# Minibinder design against a Comamonadaceae PIN domain-containing protein

The target is a PIN domain-containing protein from Comamonadaceae.

Target sequence: MLVVDASAFASWAFPDEGRDRVSQALIRVMTQEESATSTAIFPLEAMHAAGRALARGRFSPAAHQHVLRLLSRLPVALAPMRVSPLEFWSWSQPLGLTPYDAAYLRLALDLEAPLVTMDRALQRACHQIDHPVITDLT

Starting binder: AFFRFLKNIFSLVLDEEEFRDLRREIRRWLRDNKPDFRDDESEDDFIDRLSDAEYGALFDFIFRQLARVRRRRRRR

All structures and binding outcomes here are computational predictions, and none has been measured.

## 1. F5→Y and L66→K

This mutant's predicted interface is far worse than the starting design's, and the mutant is dropped. Binder F5, in helix 1, originally packs against target H66, V67 and L70, while binder L66, in helix 4, rests on target T31. Both edits put polar groups into packing positions, which may be costly, but the mutant has no reliable pose to show what happens.

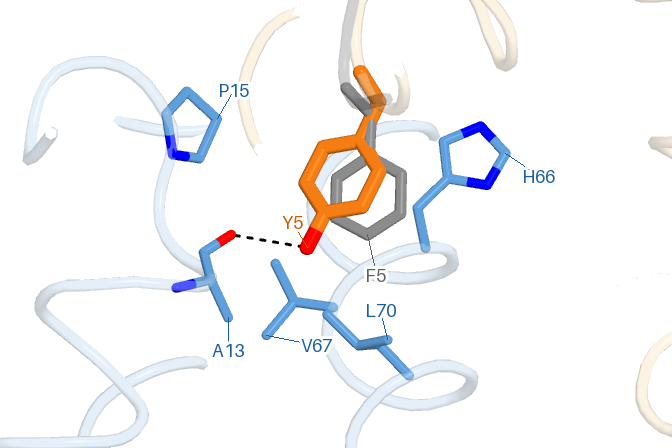
F5→Y near target H66, V67 and L70, with the old side chain in gray, the new one in orange and target residues in blue. Here and below, any dashes link polar atoms that lie close in one sampled model; the description keeps to bonds found in a majority of the models.

## 2. F59→I

F59→I likely makes a better binder and is carried forward. The helix 4 phenylalanine lies against target L70 and R73, whereas isoleucine keeps only R73. Elsewhere, binder F63 gains target W12 and binder I9 loses target L70. A smaller aliphatic side chain may let its neighbors settle more comfortably.

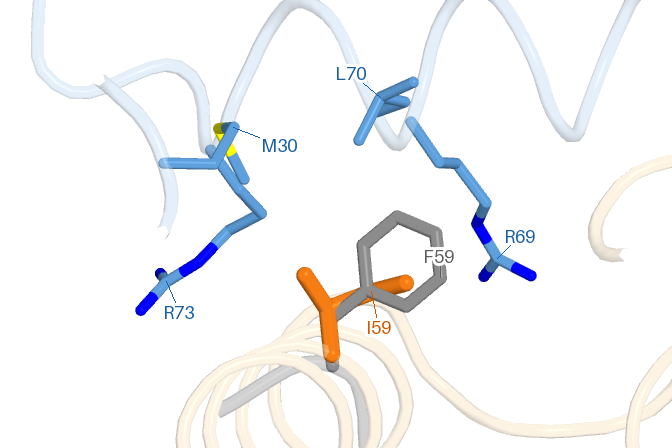
F59→I beside target L70 and R73.

## 3. R70→L and R76→Q

Predicted affinity is compromised, so neither edit is kept. Binder R70, in helix 4, packs against target I27 and forms a salt bridge with E33. Leucine cannot pair with that charge and only grazes I27. Binder position 76 has no lasting contact either way. Both edits remove a positive charge, and their effects cannot be separated here.

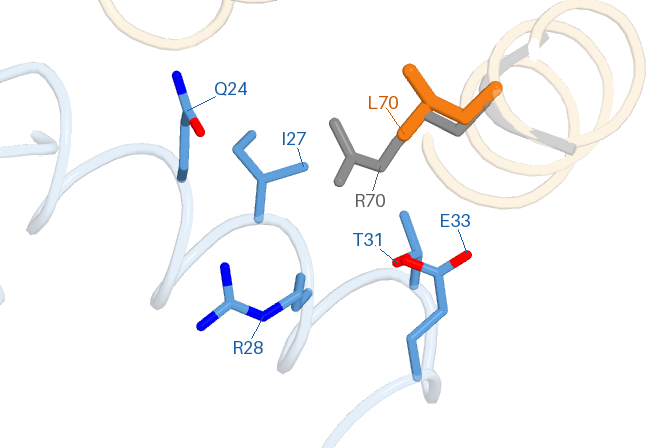
R70→L near target I27 and E33.

## 4. A1→G and I9→L

Predicted affinity improves, and both edits join the best design so far. Binder L9 keeps isoleucine's backbone hydrogen bond to target W12 and its packing on W12 and A13, and also reaches L70. The binder's first residue is marginal before and after. Leucine's shape plausibly fits this hydrophobic patch better, though it is not tested alone.

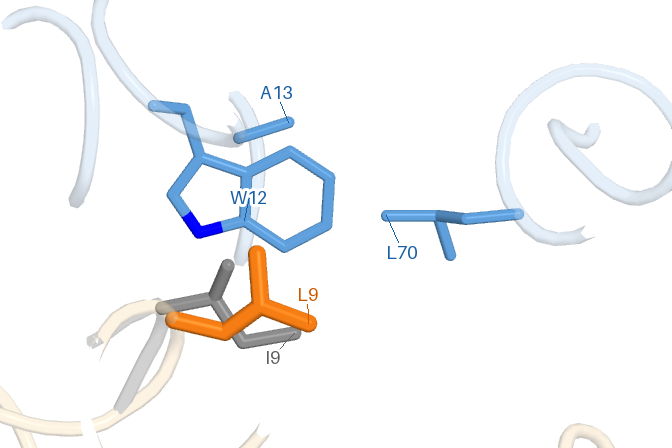
I9→L among target W12, A13 and L70.

## 5. F2→Y and S51→L

Predicted binding falls sharply, and the mutant is set aside. Before the edits, binder F2 in helix 1 packs against target H66, and loop residue S51 just brushes target R69. The mutant cannot be docked with confidence, so contacts do not reveal whether the added hydroxyl or the bulkier loop residue matters more.

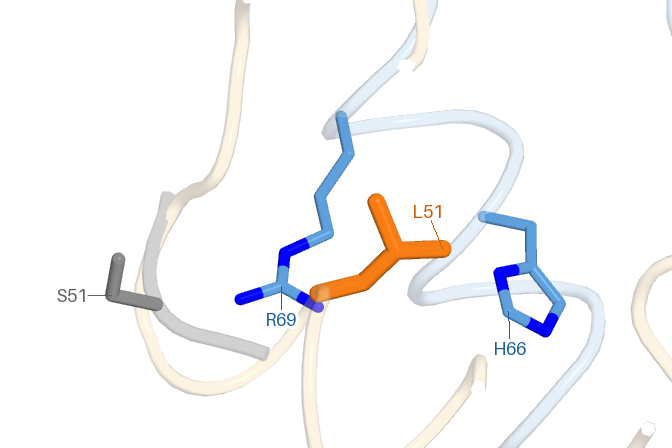
S51→L near target H66 and R69, with the mutant laid onto the earlier design's pose.

## 6. F5→N and F63→L

The modelled interface is far worse than that of the best design so far, which stands. Binder N5 only skims the target where phenylalanine packed firmly. In helix 4, binder L63 keeps target M30 but trades W12 for T31. Binder Y55 also loses target H66, and new contacts from binder F10 and D48 do not compensate. Removing both rings probably leaves the hydrophobic center underfilled.

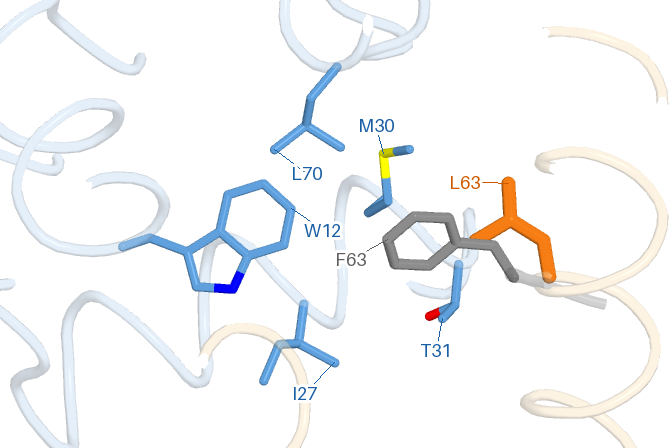
F63→L near target W12, M30 and T31.

## 7. L12→V and I59→L

This mutant is likely a better binder, and both edits are carried forward. In the loop after helix 1, binder L12 contacts target R19 and D20, while the shorter valine sits against D20, S23 and Q24. Binder L59 keeps target R73 and recovers L70, which binder F63 also regains. Closer packing at either site could explain the gain.

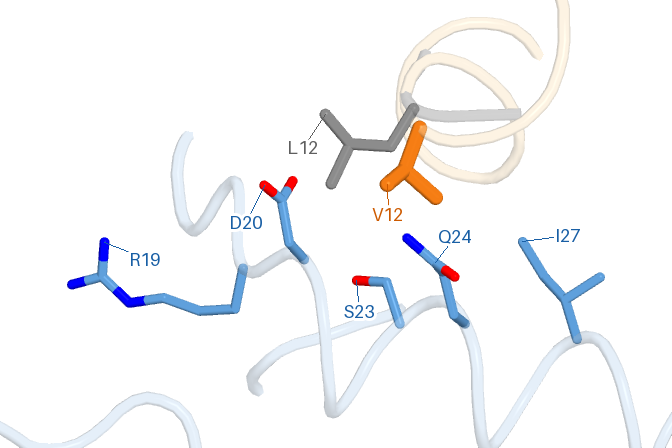
L12→V near target R19, D20, S23 and Q24.

## 8. S11→A and D15→N

Predicted affinity is essentially unaltered, and the edits are not adopted. Neither binder position, one in helix 1 and one in the following loop, holds a contact with the target before or after, which is consistent with their tolerance.

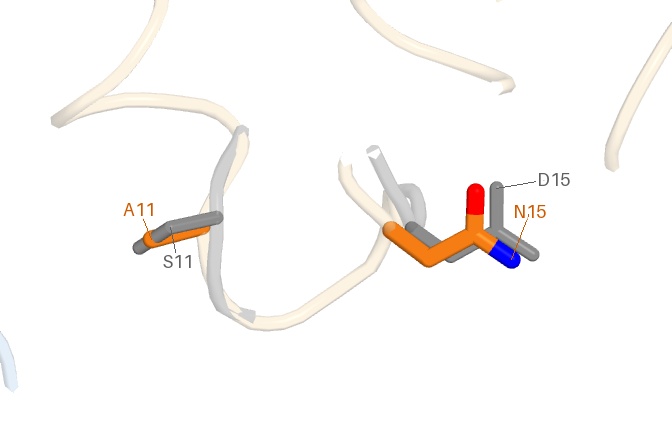
S11→A and D15→N, with no target residue close enough to draw.

## 9. F5→N and Y55→W

Predicted affinity is greatly reduced, so both edits are discarded. Binder N5 again makes only glancing contact. Binder Y55, in helix 4, hydrogen bonds to target H66 and packs against H66 and R69. Tryptophan lacks the hydroxyl and lies against R69 and L70 instead. Binder N8 also loses its hydrogen bond to the target F14 backbone. Both edits loosen the hold on target H66, a plausible shared cause.

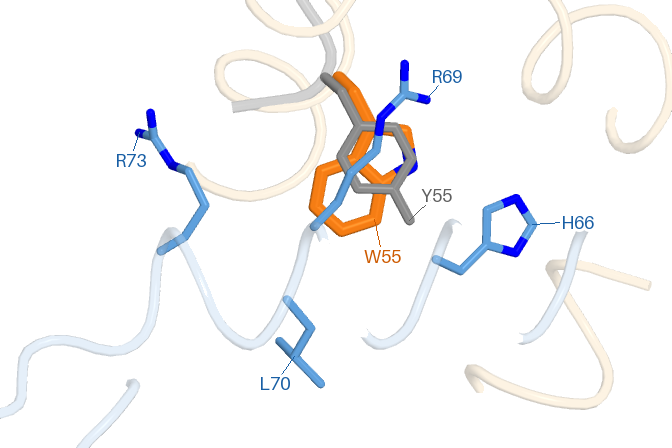
Y55→W near target H66, R69 and L70.

## 10. D52→Y

Predicted binding goes down, and aspartate stays. Binder D52, in helix 4, forms a salt bridge with target R69, whereas the neutral tyrosine merely grazes target S72. As the only edit, it suggests that this charge pair is worth more than added bulk.

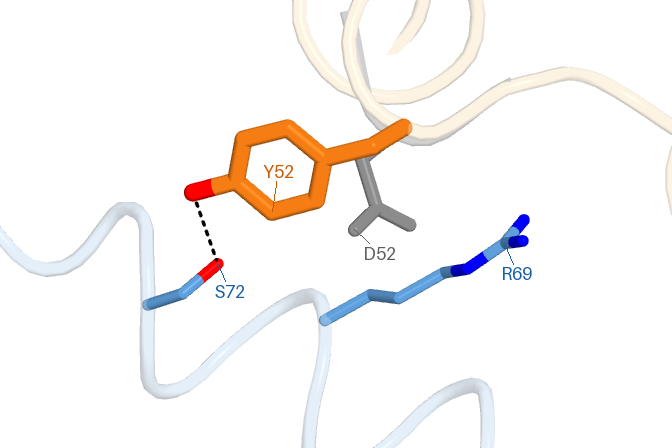
D52→Y near target R69 and S72.

## 11. N8→H and G56→A

The interface is likely about equal to that of the best design so far, which is retained. Binder N8, in helix 1, hydrogen bonds to the target F14 backbone. Histidine adds bonds to the backbone of target W12 and E17 and packs against F14 and P15. In helix 4, the methyl of binder A56 firms up a faint contact with target R73. These extra contacts bring no evident gain.

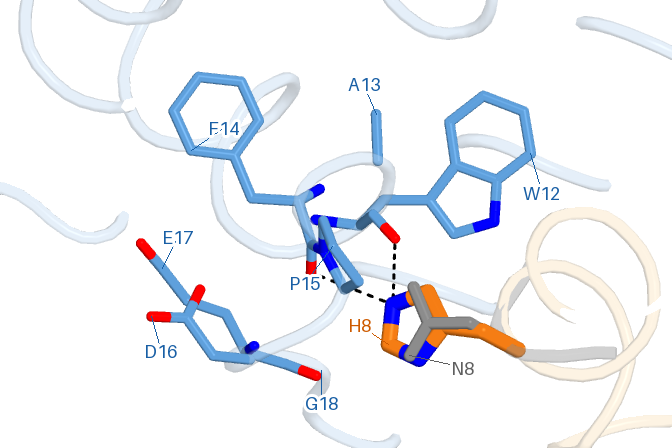
N8→H beside target W12, F14, P15 and E17.

## 12. N8→H and D15→N

This mutant likely binds on par with the best design so far and is not kept. Binder H8 again packs against target F14 and P15, with hydrogen bonds to the W12 and F14 backbone, while binder N15 stays clear of the target. Asparagine and histidine, both hydrogen bond donors, appear to serve this target loop similarly.

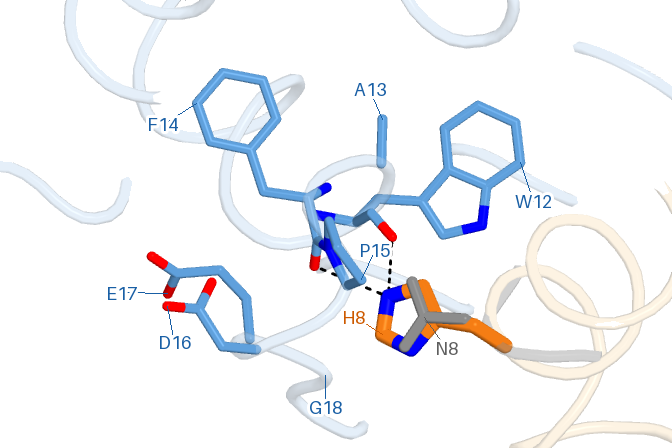
N8→H beside target W12, F14 and P15.

## 13. V12→S and L66→S

Predicted affinity stays in the same range, and neither serine is adopted. Binder S12 keeps target D20 and replaces valine's packing on S23 and Q24 with a backbone hydrogen bond to Q24. Binder S66 largely lets go of target T31, which binder F63 picks up. Binder A67 loses T31 too, R70 loses target I27, and R74 loses its salt bridge to target E33. This end of helix 4 appears forgiving.

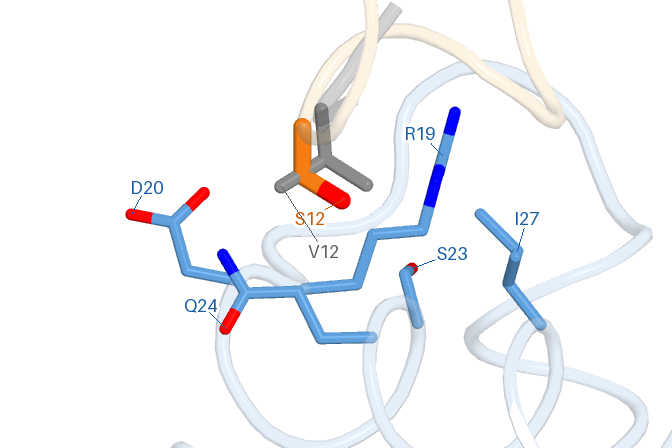
V12→S near target D20, S23 and Q24.

## 14. F5→Y and F63→E

Predicted affinity is much lower, and the mutant is dropped. Binder Y5 hydrogen bonds to the target A13 backbone and packs against A13, H66 and V67, but loses L70. Binder E63 gives up target W12, M30 and L70 for T31. Binder L59 loses L70 as well, while binder F10 moves against target I27 and M30. A hydroxyl and a charge probably suit this hydrophobic center poorly, though neither is tested alone.

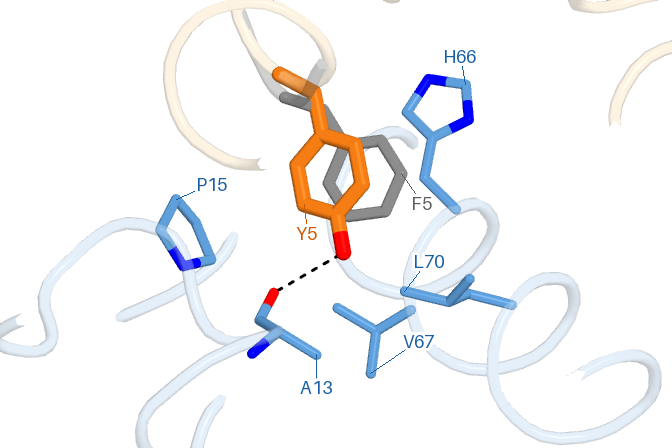
F5→Y near target A13, H66, V67 and L70.

## 15. F2→Y and F63→Y

Predicted binding drops steeply, so both phenylalanines stay. Binder Y2 still packs against target H66, but binder Y63 keeps only M30, losing W12 and L70. Binder Y55 again lets go of target H66, and binder F10 meets target I27 and M30. The hydroxyl at 63 may be hard to bury, but F2→Y also appears in mutant 5 and could contribute.

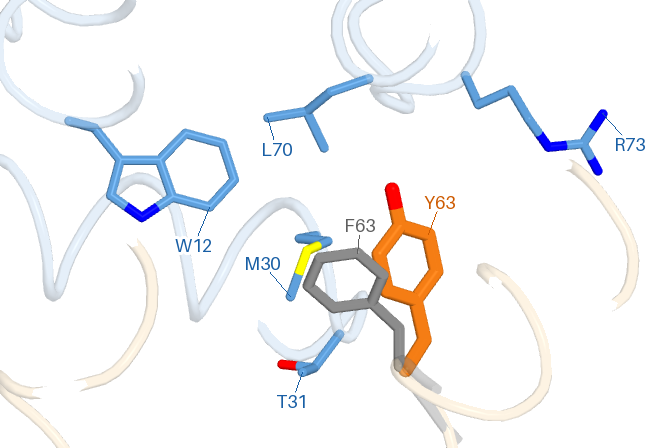
F63→Y near target W12, M30 and L70.

## 16. S51→D

The predicted interface is about as good as that of the best design so far, and serine stays. Like serine, aspartate in this binder loop only brushes target R69. A nearby opposite charge seems to add little without forming a salt bridge.

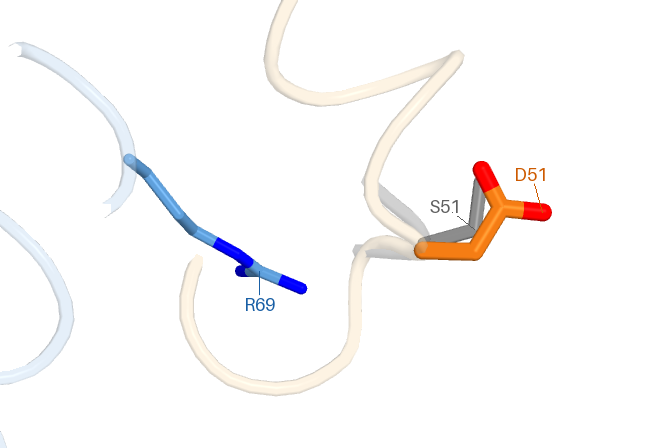
S51→D beside target R69.

## 17. D40→G and R70→L

This mutant likely binds about as well as the best design so far, and is not adopted. Binder loop position 40 has no stable contact either way. Binder L70 again loses the salt bridge to target E33 and most of the contact with I27. That bridge therefore looks dispensable here, and the contacts do not explain why mutant 3, with a different background and partner edit, fares worse.

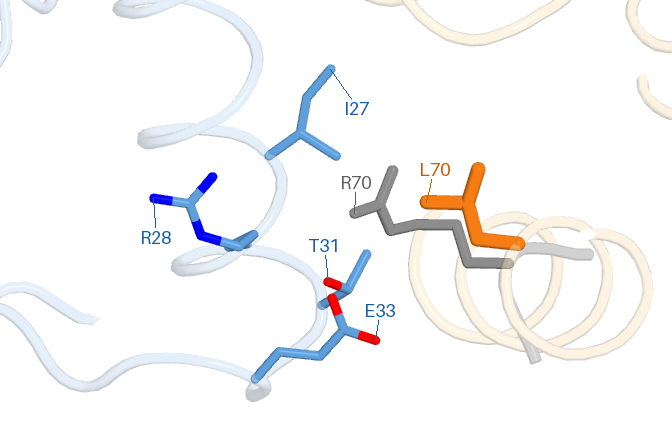
R70→L near target I27 and E33.

## Final design

The best design overall is mutant 7, which differs from the start by A1→G, I9→L, L12→V and F59→L. It is predicted to bind far better than the starting design, with a confidently modelled interface.

Final binder: GFFRFLKNLFSVVLDEEEFRDLRREIRRWLRDNKPDFRDDESEDDFIDRLSDAEYGALLDFIFRQLARVRRRRRRR

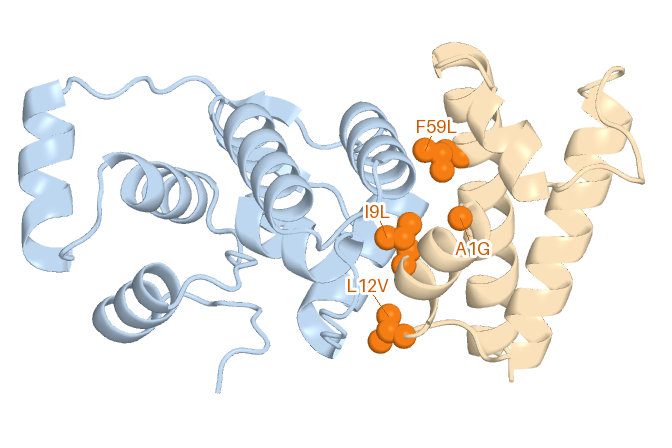
The final complex, with the target in pale blue, the binder in pale orange and side chains that differ from the start as orange spheres.

## What the target wants

The predictions favor hydrophobic side chains over target W12, A13, M30, V67 and L70. Binder F5, L9, L59 and F63 supply them, with an aliphatic residue preferred to phenylalanine at 59. Around this center, the favored design places F2 and Y55 on target H66, a hydrogen bond donor at position 8 beside the target F14 backbone, and a compact residue at 12. Binder D52 opposite target R69 is the best-supported charge pair. The pairing of binder D60 with target R73 is present but untested.

The predictions argue against removing the charge at 52 or replacing binder F2, F5, Y55 or F63, even with another aromatic. Every mutant altering those rings fares far worse, although each carries a second edit. Binder positions 11, 15 and 40 and the far end of helix 4 look more tolerant, with mixed evidence at 70, and extra contacts at 8 and 56 bring no predicted benefit.